# A Nanobody on a PIN Domain: Reading the Interface Side Chain by Side Chain

The target is a PIN domain nuclease from a bacterial toxin-antitoxin system; domains of this family typically cut RNA. The binder is a nanobody.

Target sequence: MPFLLDTHTFIWFINGDPNLPKGVIKEIQSLKNQCFISIASIWEIAIKSKLGKLSFSGGFDKLEEFLTENQIEILPITFNHIQTLNELDFQHRDPFDRILIAQGISEKITILTMDQNFKLYNVTVLW

Starting nanobody sequence: EVQLVESGGGVVQPGGSLRLSCVASRINFRFAALAWYRQTPGNQRDWLATINFLGNTNYADSVKGRFTVSRDNAKNTVYLQMNSLRPEDTALYYCRDQYKGYWGQGTLVTVSS

The predicted pose of the binder on its target:
Amino acid sequence: MPFLLDTHTFIWFINGDPNLPKGVIKEIQSLKNQCFISIASIWEIAIKSKLGKLSFSGGFDKLEEFLTENQIEILPITFNHIQTLNELDFQHRDPFDRILIAQGISEKITILTMDQNFKLYNVTVLW
Amino acid sequence: EVQLVESGGGVVQPGGSLRLSCVASRINFRFAALAWYRQTPGNQRDWLATINFLGNTNYADSVKGRFTVSRDNAKNTVYLQMNSLRPEDTALYYCRDQYKGYWGQGTLVTVSS
Repeated sequence: MPFLLDTHTFIWFINGDPNLPKGVIKEIQSLKNQCFISIASIWEIAIKSKLGKLSFSGGFDKLEEFLTENQIEILPITFNHIQTLNELDFQHRDPFDRILIAQGISEKITILTMDQNFKLYNVTVLW
Repeated sequence: EVQLVESGGGVVQPGGSLRLSCVASRINFRFAALAWYRQTPGNQRDWLATINFLGNTNYADSVKGRFTVSRDNAKNTVYLQMNSLRPEDTALYYCRDQYKGYWGQGTLVTVSS
């Protein structure tokens, strides 16, 4: 089953955060599933690192190796994703969340997120 | 099979310091996230600190400023430096692989006068 990690879920996974539910960890690590991280989430992480909210001691090379090690693929943004984004209601203004929702709708991918605001849109979420 | 072996536990007086070690084998330690937990009898294991593959650390409020987690990738070892120890820090301390869920056997820390 394909899953799209939201940025917060991915950061918790990177950190080994104890608040990340065991069930979510099992879904991310299961060979039955294919996990994706949006290129938009990578961009948001780069911003957070520059703002001091996340430290990269090895830079993006270590992150890319980590993605390979955990069989997590980067989901690029396509024109169809932008078309879906352009049709979303303005209930929520975070541009990174909005493109993730658009990708989830367009690709019919379940988003692994704790954020209940994702449920306001026509996208499947799991937590 | 993954093995986590804790060491460095012992008896110390209040205000003292200890350094715990956890040596990991048969994991890709470079990309692991390692954590320290502790347990008192009859209670669940409490999370204390985590260090990820980037070296980023997070701490429980109960130990912030007193405990420091670090890692040495060359030795496949994670450390917990415990300073300003208190009697309530008396517990069995465990190392855990946060991705695979494996636990060590634990090392006992006793803080008493």

Each chain is numbered sequentially as shown. Every structure and every outcome here is a model's prediction; nothing has been measured at the bench.

## The site and the starting contacts

One target helix presents Phe13, Ile14 and Asn15. Another carries Gly59, Lys62, Glu65, Phe66 and Glu69. Loops at Gly16 to Pro18 and Ser55 to Gly58 complete the site.

In the starting pose, the binder's CDR1 faces the second helix: Asn28 hydrogen-bonds to Glu69, Arg30 forms a salt bridge with Glu65, and Phe31 rests on Glu65, Phe66 and Glu69. In CDR2, Phe53 and Leu54 cover the greasy middle, while Thr50, Asn52 and Asn56 meet the edges. In CDR3, Gln98 and Tyr99 reach target backbone. Framework Trp47 lies on Pro18.

Each candidate is compared with the working design and replaces it only if predicted to be better.

## CDR1 and CDR2 across the two helices

The first candidate pairs Phe31Tyr with Asn52Gly. In this model, the pair appears to leave the binder worse at binding the target. Phe31 touches Glu65, Phe66 and Glu69; Asn52 touches Ile14 and hydrogen-bonds to Asn15. The variant's own pose is unreliable, so its new contacts are unknown. Glycine has no side chain to replace asparagine's hydrogen bond, which may contribute.

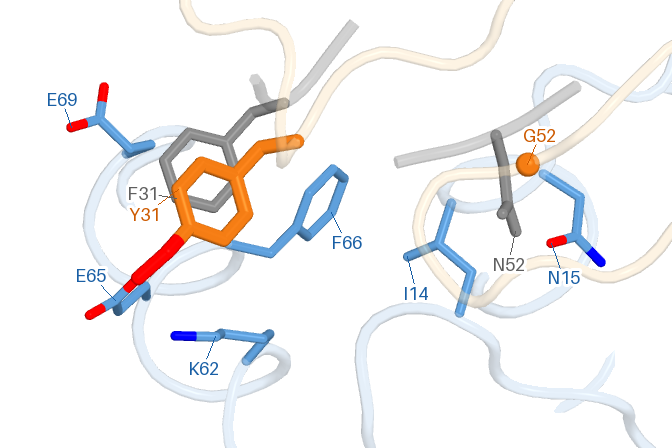
Phe31Tyr and Asn52Gly, old side chains gray and new ones orange, near the target's Asn15, Glu65 and Phe66 in blue. The close-ups each come from a single predicted structure, whose polar contacts are dashed; some don't hold up in repeat predictions, and the text doesn't count them.

Next come Phe53Ile and Asn56Ser, both in CDR2. The variant is set against the working design, and its predicted binding is found to be inferior. Phe53 spans Ile14, Lys62 and Phe66, while Asn56's side chain hydrogen-bonds to the backbone of Ser55. No trustworthy placement emerges for the replacements. Isoleucine is greasy but lacks an aromatic ring, a plausible part of the loss.

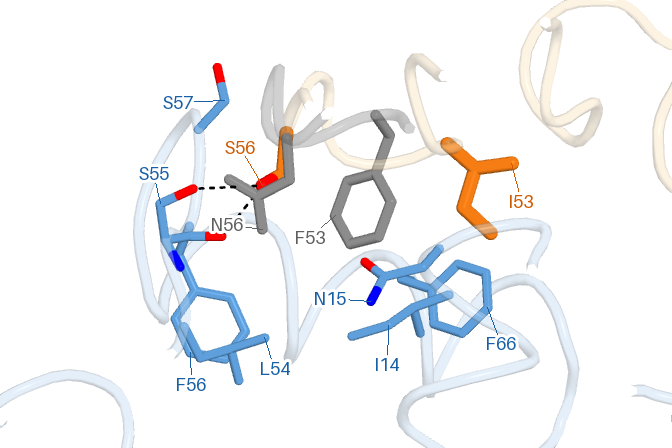
Phe53Ile and Asn56Ser beside target residues Ile14, Ser55 and Phe66.

The next candidate is tagged Thr50Val, Phe53His; the binder now binds the target less readily, by prediction. Thr50 sits against Gly16, and Phe53 keeps its place over Ile14, Lys62 and Phe66. The new arrangement cannot be read with confidence. Histidine keeps a ring but is more polar than phenylalanine, which may suit this greasy patch less well.

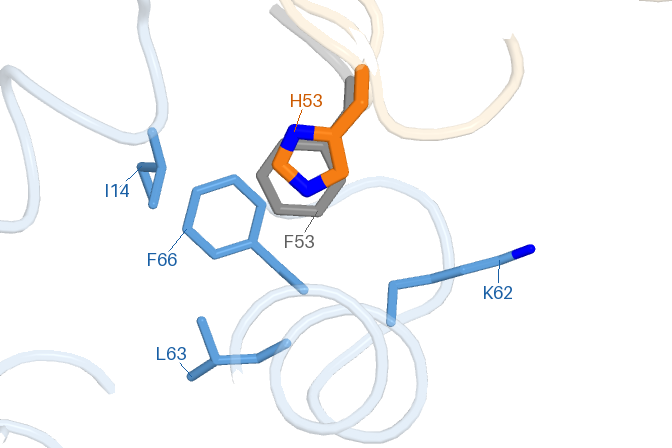
Phe53His near target residues Ile14, Lys62 and Phe66.

Phe53Glu and Leu54Ser follow. Swapped into the working design, the two changes are predicted to impair binding to the target. Leu54 touches Phe56 and Lys62, and its backbone hydrogen-bonds to Ser57; Phe53 is its greasy neighbor. The model offers no dependable pose for the pair. Glutamate could in principle attract Lys62, but both changes give up greasy surface, probably at a cost.

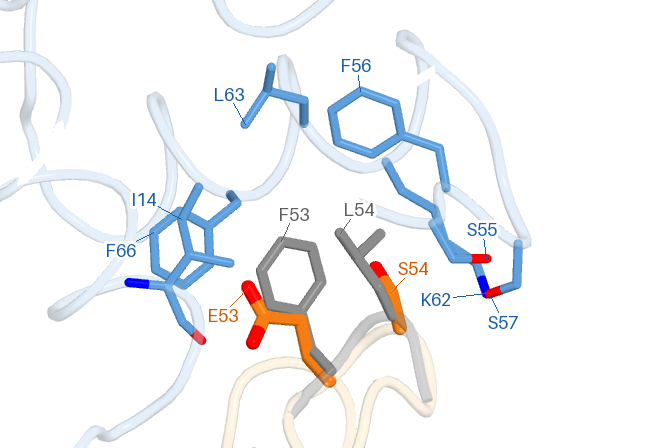
Phe53Glu and Leu54Ser, laid onto the earlier design's pose, near target residues Ile14, Phe56, Lys62 and Phe66.

## CDR2, CDR3 and the Phe13 end

This candidate joins Gly55Val in CDR2 to Tyr99Ala in CDR3. In this model, the pair appears to leave the binder worse at binding the target. Gly55 only grazes Ser57. Tyr99 does more: its side chain hydrogen-bonds to the backbones of Phe13 and Ile14 and rests on Phe13 and Phe66. Where the new residues settle is unclear, but alanine cannot make those side-chain hydrogen bonds, a likely contributor.

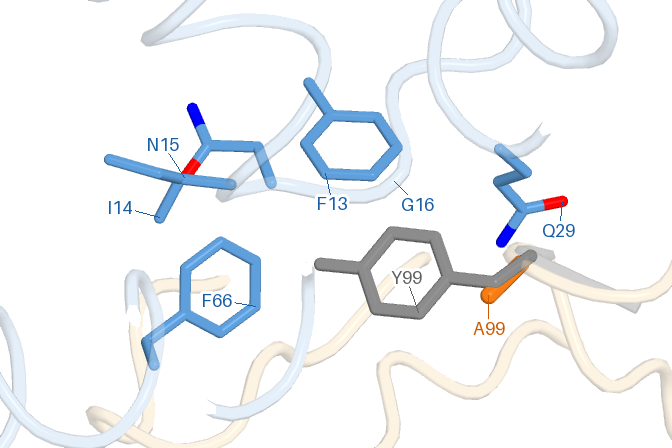
Tyr99Ala, laid onto the earlier design's pose, near target residues Phe13, Ile14 and Phe66.

Phe31Tyr returns, now with Asn52Lys. The variant is set against the working design, and its predicted binding is found to be inferior. The starting contacts are again Phe31 on the second helix and Asn52 at Ile14 and Asn15. With the new pose uncertain, the contacts do not explain the result. Tyrosine has now fared poorly at 31 with two different partners, though never alone.

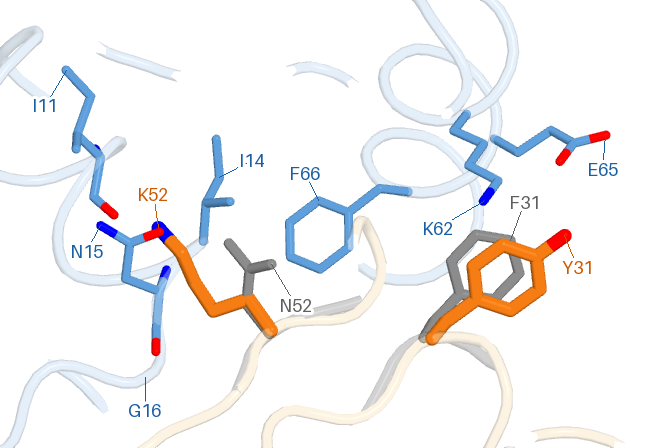
Phe31Tyr and Asn52Lys, laid onto the earlier design's pose, near target residues Asn15, Glu65 and Phe66.

The next candidate is tagged Phe53Met, Arg96Lys; the binder now binds the target less readily, by prediction. Phe53 covers Ile14, Lys62 and Phe66. Arg96, in CDR3, sits near the target's Lys22, where like charges repel. Lysine is also positive, so it offers no obvious relief. The variant's contacts remain unresolved, and the two effects cannot be separated.

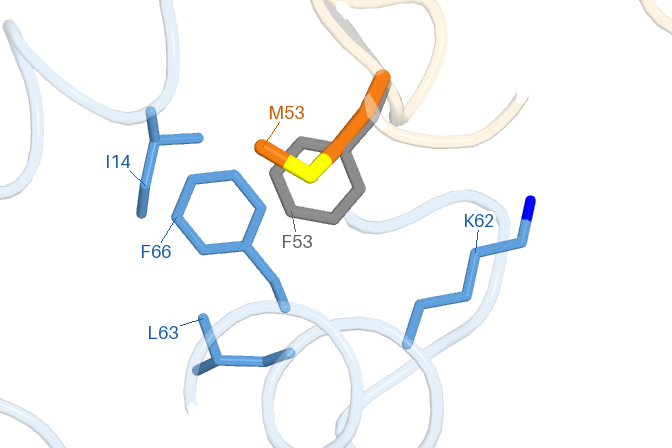
Phe53Met, laid onto the earlier design's pose, near target residues Ile14, Lys62 and Phe66.

Leu54Phe and Tyr99Gln come together next. Swapped into the working design, the changes are predicted to boost binding to the target by a large margin, and both are carried forward. Phe54 reaches Ile14, Phe56, Lys62 and Leu63, though the backbone bond to Ser57 disappears. Gln99 keeps its side-chain bonds to the backbones of Phe13 and Ile14, loses Phe66, and gains a bond from its own backbone to Gln29. Nearby, Lys100 also hydrogen-bonds to Gln29. Phe54's broader greasy contact may help, but the credit is shared.

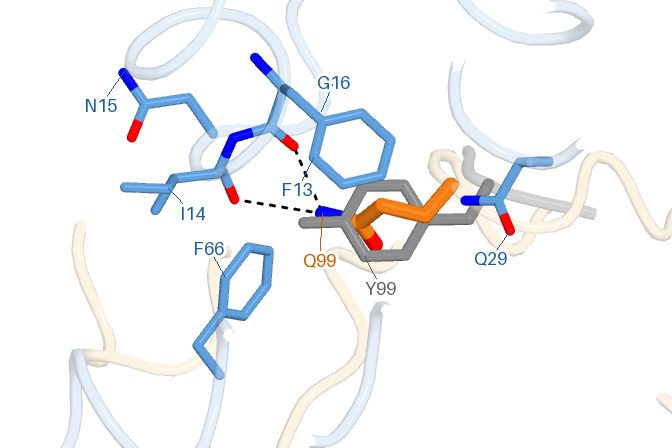
Tyr99Gln near target residues Phe13, Ile14, Gln29 and Phe66.

## The glutamate face and the loop edges

Phe31Lys and Thr50Leu are now tried in the updated working design. In this model, the pair appears to leave the binder much worse at binding the target. Phe31 still covers Glu65, Phe66 and Glu69, while Thr50 makes only slight contact with Asn15 and Gly16. The replacements have no settled pose. Lysine's charge might suit the glutamates, but losing phenylalanine's greasy surface beside Phe66 may cost more.

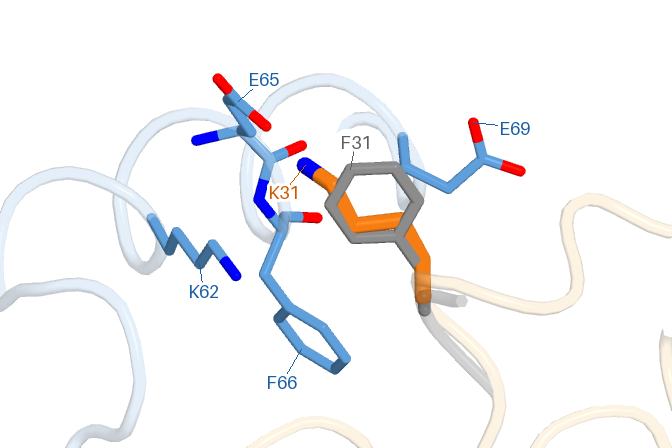
Phe31Lys, laid onto the earlier design's pose, near target residues Glu65, Phe66 and Glu69.

The next candidate combines Phe31Ile with Phe53Val. The variant is set against the working design, and its predicted binding is found to be inferior. Here the pose is readable. Ile31 keeps all three of Phe31's neighbors, but Val53 no longer rests on Lys62 and Phe66, leaving a hydrogen bond from its backbone to Lys62. Asn28 also switches its bond from Glu69 to Glu65. Valine's smaller side chain probably covers too little at 53, even though Gln99 now touches Phe66.

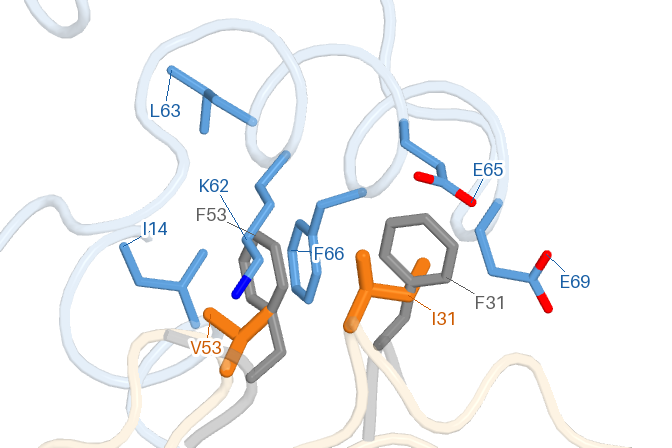
Phe31Ile and Phe53Val near target residues Lys62, Glu65, Phe66 and Glu69.

The next candidate is tagged Arg30Ser, Lys100Phe; the binder now binds the target far less readily, by prediction. Arg30 holds a salt bridge with Glu65, and Lys100 hydrogen-bonds to Gln29. The new pose is not dependable, yet uncharged serine cannot form a salt bridge and phenylalanine's side chain cannot hydrogen-bond like lysine's. Losing these polar links is a reasonable explanation for the pair's poor showing.

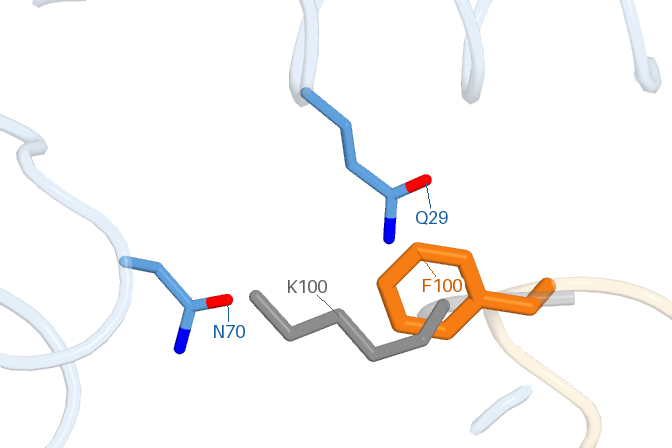
Lys100Phe near target residues Gln29 and Asn70.

Asn52Leu and Gln98Ile are next. Swapped into the working design, the changes are predicted to impair binding to the target severely. Asn52 hydrogen-bonds to Asn15, and Gln98's side chain bonds to the backbone of Gly16. Neither leucine's nor isoleucine's side chain can hydrogen-bond, so both links are likely lost, although the model does not place the variant reliably.

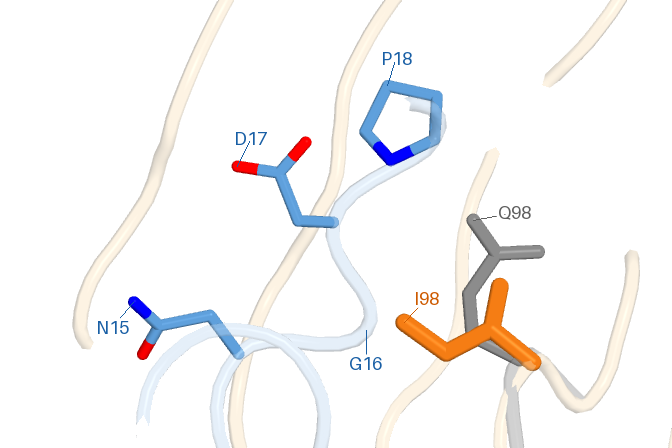
Gln98Ile, laid onto the earlier design's pose, near target residues Asn15, Gly16 and Pro18.

## From Phe56 and Gly59 to Glu69

Here Phe31Leu meets Phe54Val. In this model, the pair appears to leave the binder much better at binding the target, and it joins the working design. Leu31 keeps Glu65 and Glu69 but loses Phe66; Val54 keeps only Phe56. Around them, Asn52's side chain bonds to the backbone of Ser55, Phe53 touches Gly59, and Gln99 meets Phe66, while Lys100 loses its bond to Gln29. The direct contacts shrink, so they do not account clearly for so large a gain.

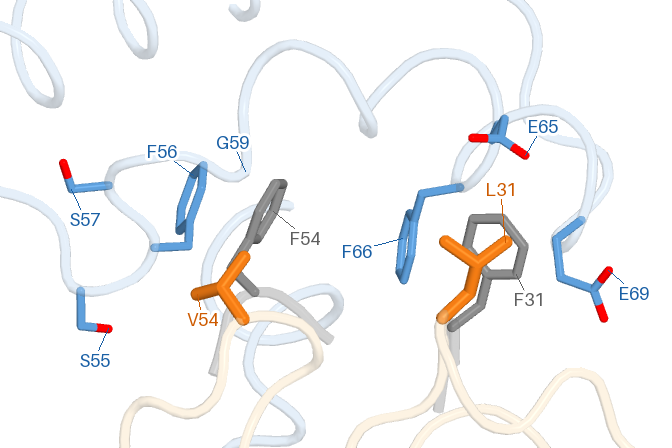
Phe31Leu and Phe54Val near target residues Phe56, Gly59, Glu65 and Glu69.

Asn28Val and Phe53His come next. The variant is set against the working design, and its predicted binding is found to be far inferior. Val28 still touches Glu69 but loses the hydrogen bond. His53 trades Ile14, Gly59 and Lys62 for Phe56 alone. Asn52's bond to Ser55, Asn56's contact there and Gln99's bond to Phe13 also vanish. Valine's inability to hydrogen-bond through its side chain probably contributes.

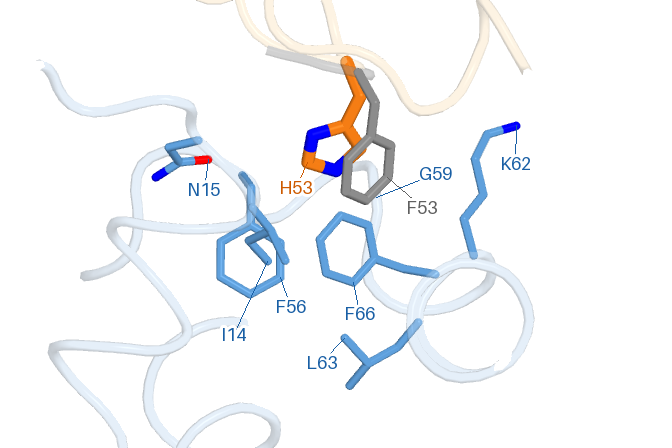
Phe53His near target residues Ile14, Phe56, Gly59 and Lys62.

The next candidate is tagged Arg30Glu, Phe53Tyr; the binder now binds the target more readily, by prediction, and both changes are kept. Glu30 exchanges the salt bridge with Glu65 for one with Lys62, despite lying near Glu65's like charge. Tyr53 touches Ile14, Phe56, Gly59, Lys62 and Phe66, and its side chain hydrogen-bonds to Gly59's backbone. Tyrosine plausibly helps by combining an aromatic ring with a polar group, but the pair is not separated.

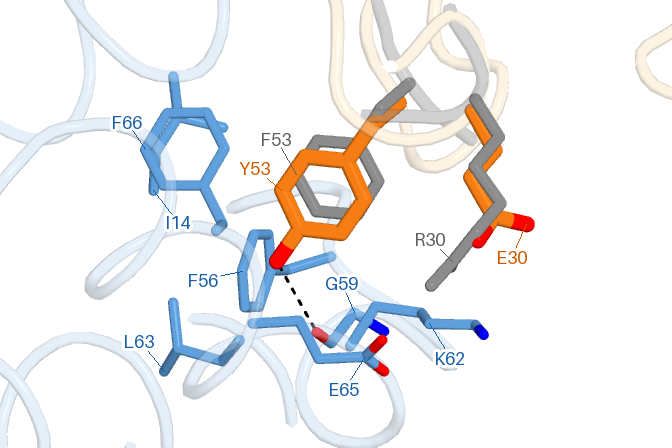
Arg30Glu and Phe53Tyr near target residues Phe56, Gly59, Lys62 and Glu65.

Asn28Tyr and Tyr53Asn follow. Swapped into the working design, the changes are predicted to impair binding to the target severely. Tyr28 still touches Glu69 but loses the hydrogen bond, and Asn53 merely grazes Ser57. Arg26 gains a salt bridge with Glu69, evidently too little to compensate. Replacing a large aromatic residue with small, polar asparagine likely uncovers the greasy patch.

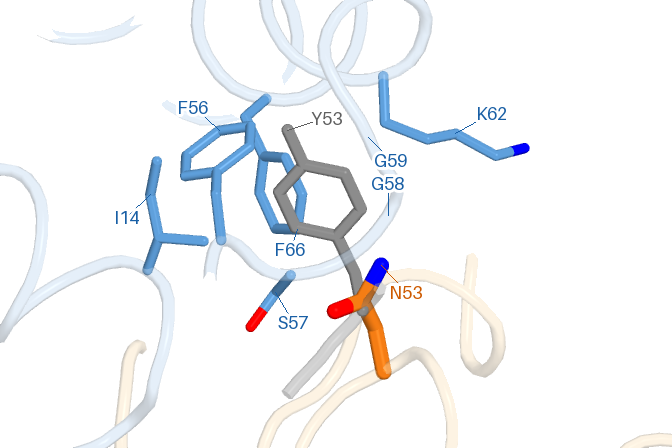
Tyr53Asn near target residues Ile14, Phe56, Gly59, Lys62 and Phe66.

Another candidate pairs Asn28Tyr with Ala33Lys. In this model, the pair appears to leave the binder much worse at binding the target. Asn28 bonds to Glu69, while Ala33 lies lightly against Ile14, Asn15 and Gly16. No reliable pose shows where the new side chains go. Lysine is much larger than alanine and charged, so crowding is possible.

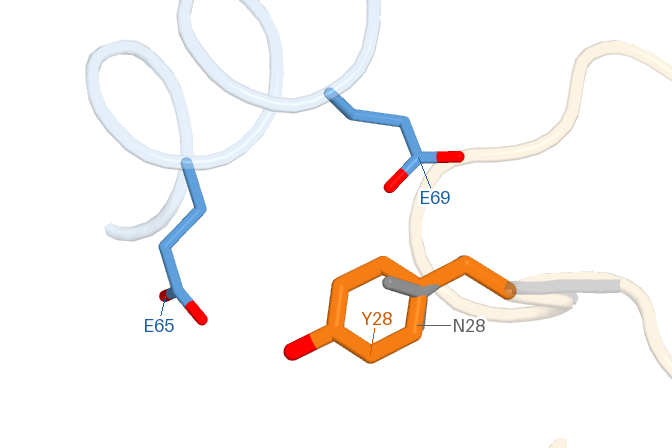
Asn28Tyr, laid onto the earlier design's pose, near target residues Glu65 and Glu69.

The working design is therefore the one carrying Arg30Glu, Phe31Leu, Phe53Tyr, Leu54Val and Tyr99Gln, and it is predicted to bind far better than the start.

Final nanobody sequence: EVQLVESGGGVVQPGGSLRLSCVASRINFELAALAWYRQTPGNQRDWLATINYVGNTNYADSVKGRFTVSRDNAKNTVYLQMNSLRPEDTALYYCRDQQKGYWGQGTLVTVSS

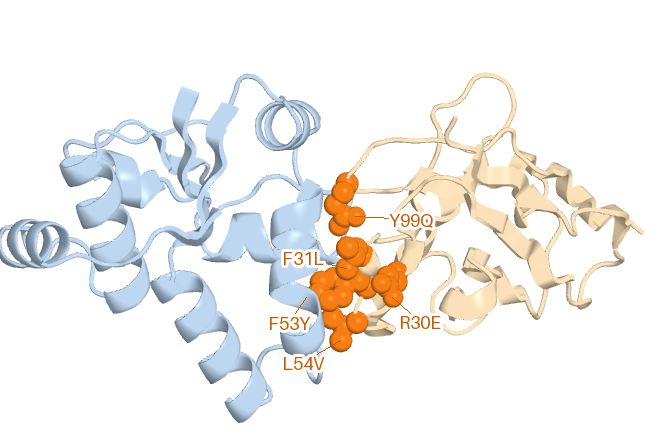
The whole final complex, with the target pale blue, the binder pale orange, and side chains that differ from the start as orange spheres.

## What this target wants from a binder

The predictions favor a large aromatic residue at 53, over Ile14, Lys62 and Phe66. Phenylalanine serves and tyrosine appears in the best design; isoleucine, methionine, valine, histidine, glutamate and asparagine all sit in losing pairs. Position 54 favors a greasy side chain near Phe56: phenylalanine and then valine join gains, serine a loss.

At 31, leucine belongs to the best design, while tyrosine, lysine and isoleucine accompany losses. Isoleucine's contacts look sound, so its partner may be to blame.

Polar links matter at the edges. The predictions favor keeping Asn28 for Glu69, Asn52 for Asn15, and Gln98 for Gly16's backbone. Gln99 suits the backbones of Phe13 and Ile14. At 30, a charge with a partner seems useful: arginine can pair with Glu65, glutamate with Lys62. Lys100 is best kept; in the final pose it forms a salt bridge with Glu69.

The advice is to avoid greasy replacements at the hydrogen-bonding positions, small or strongly polar ones at 53, and bulk at Ala33. Thr50 and Asn56 are also safer unchanged. Because changes came in pairs, these remain leanings rather than isolated effects.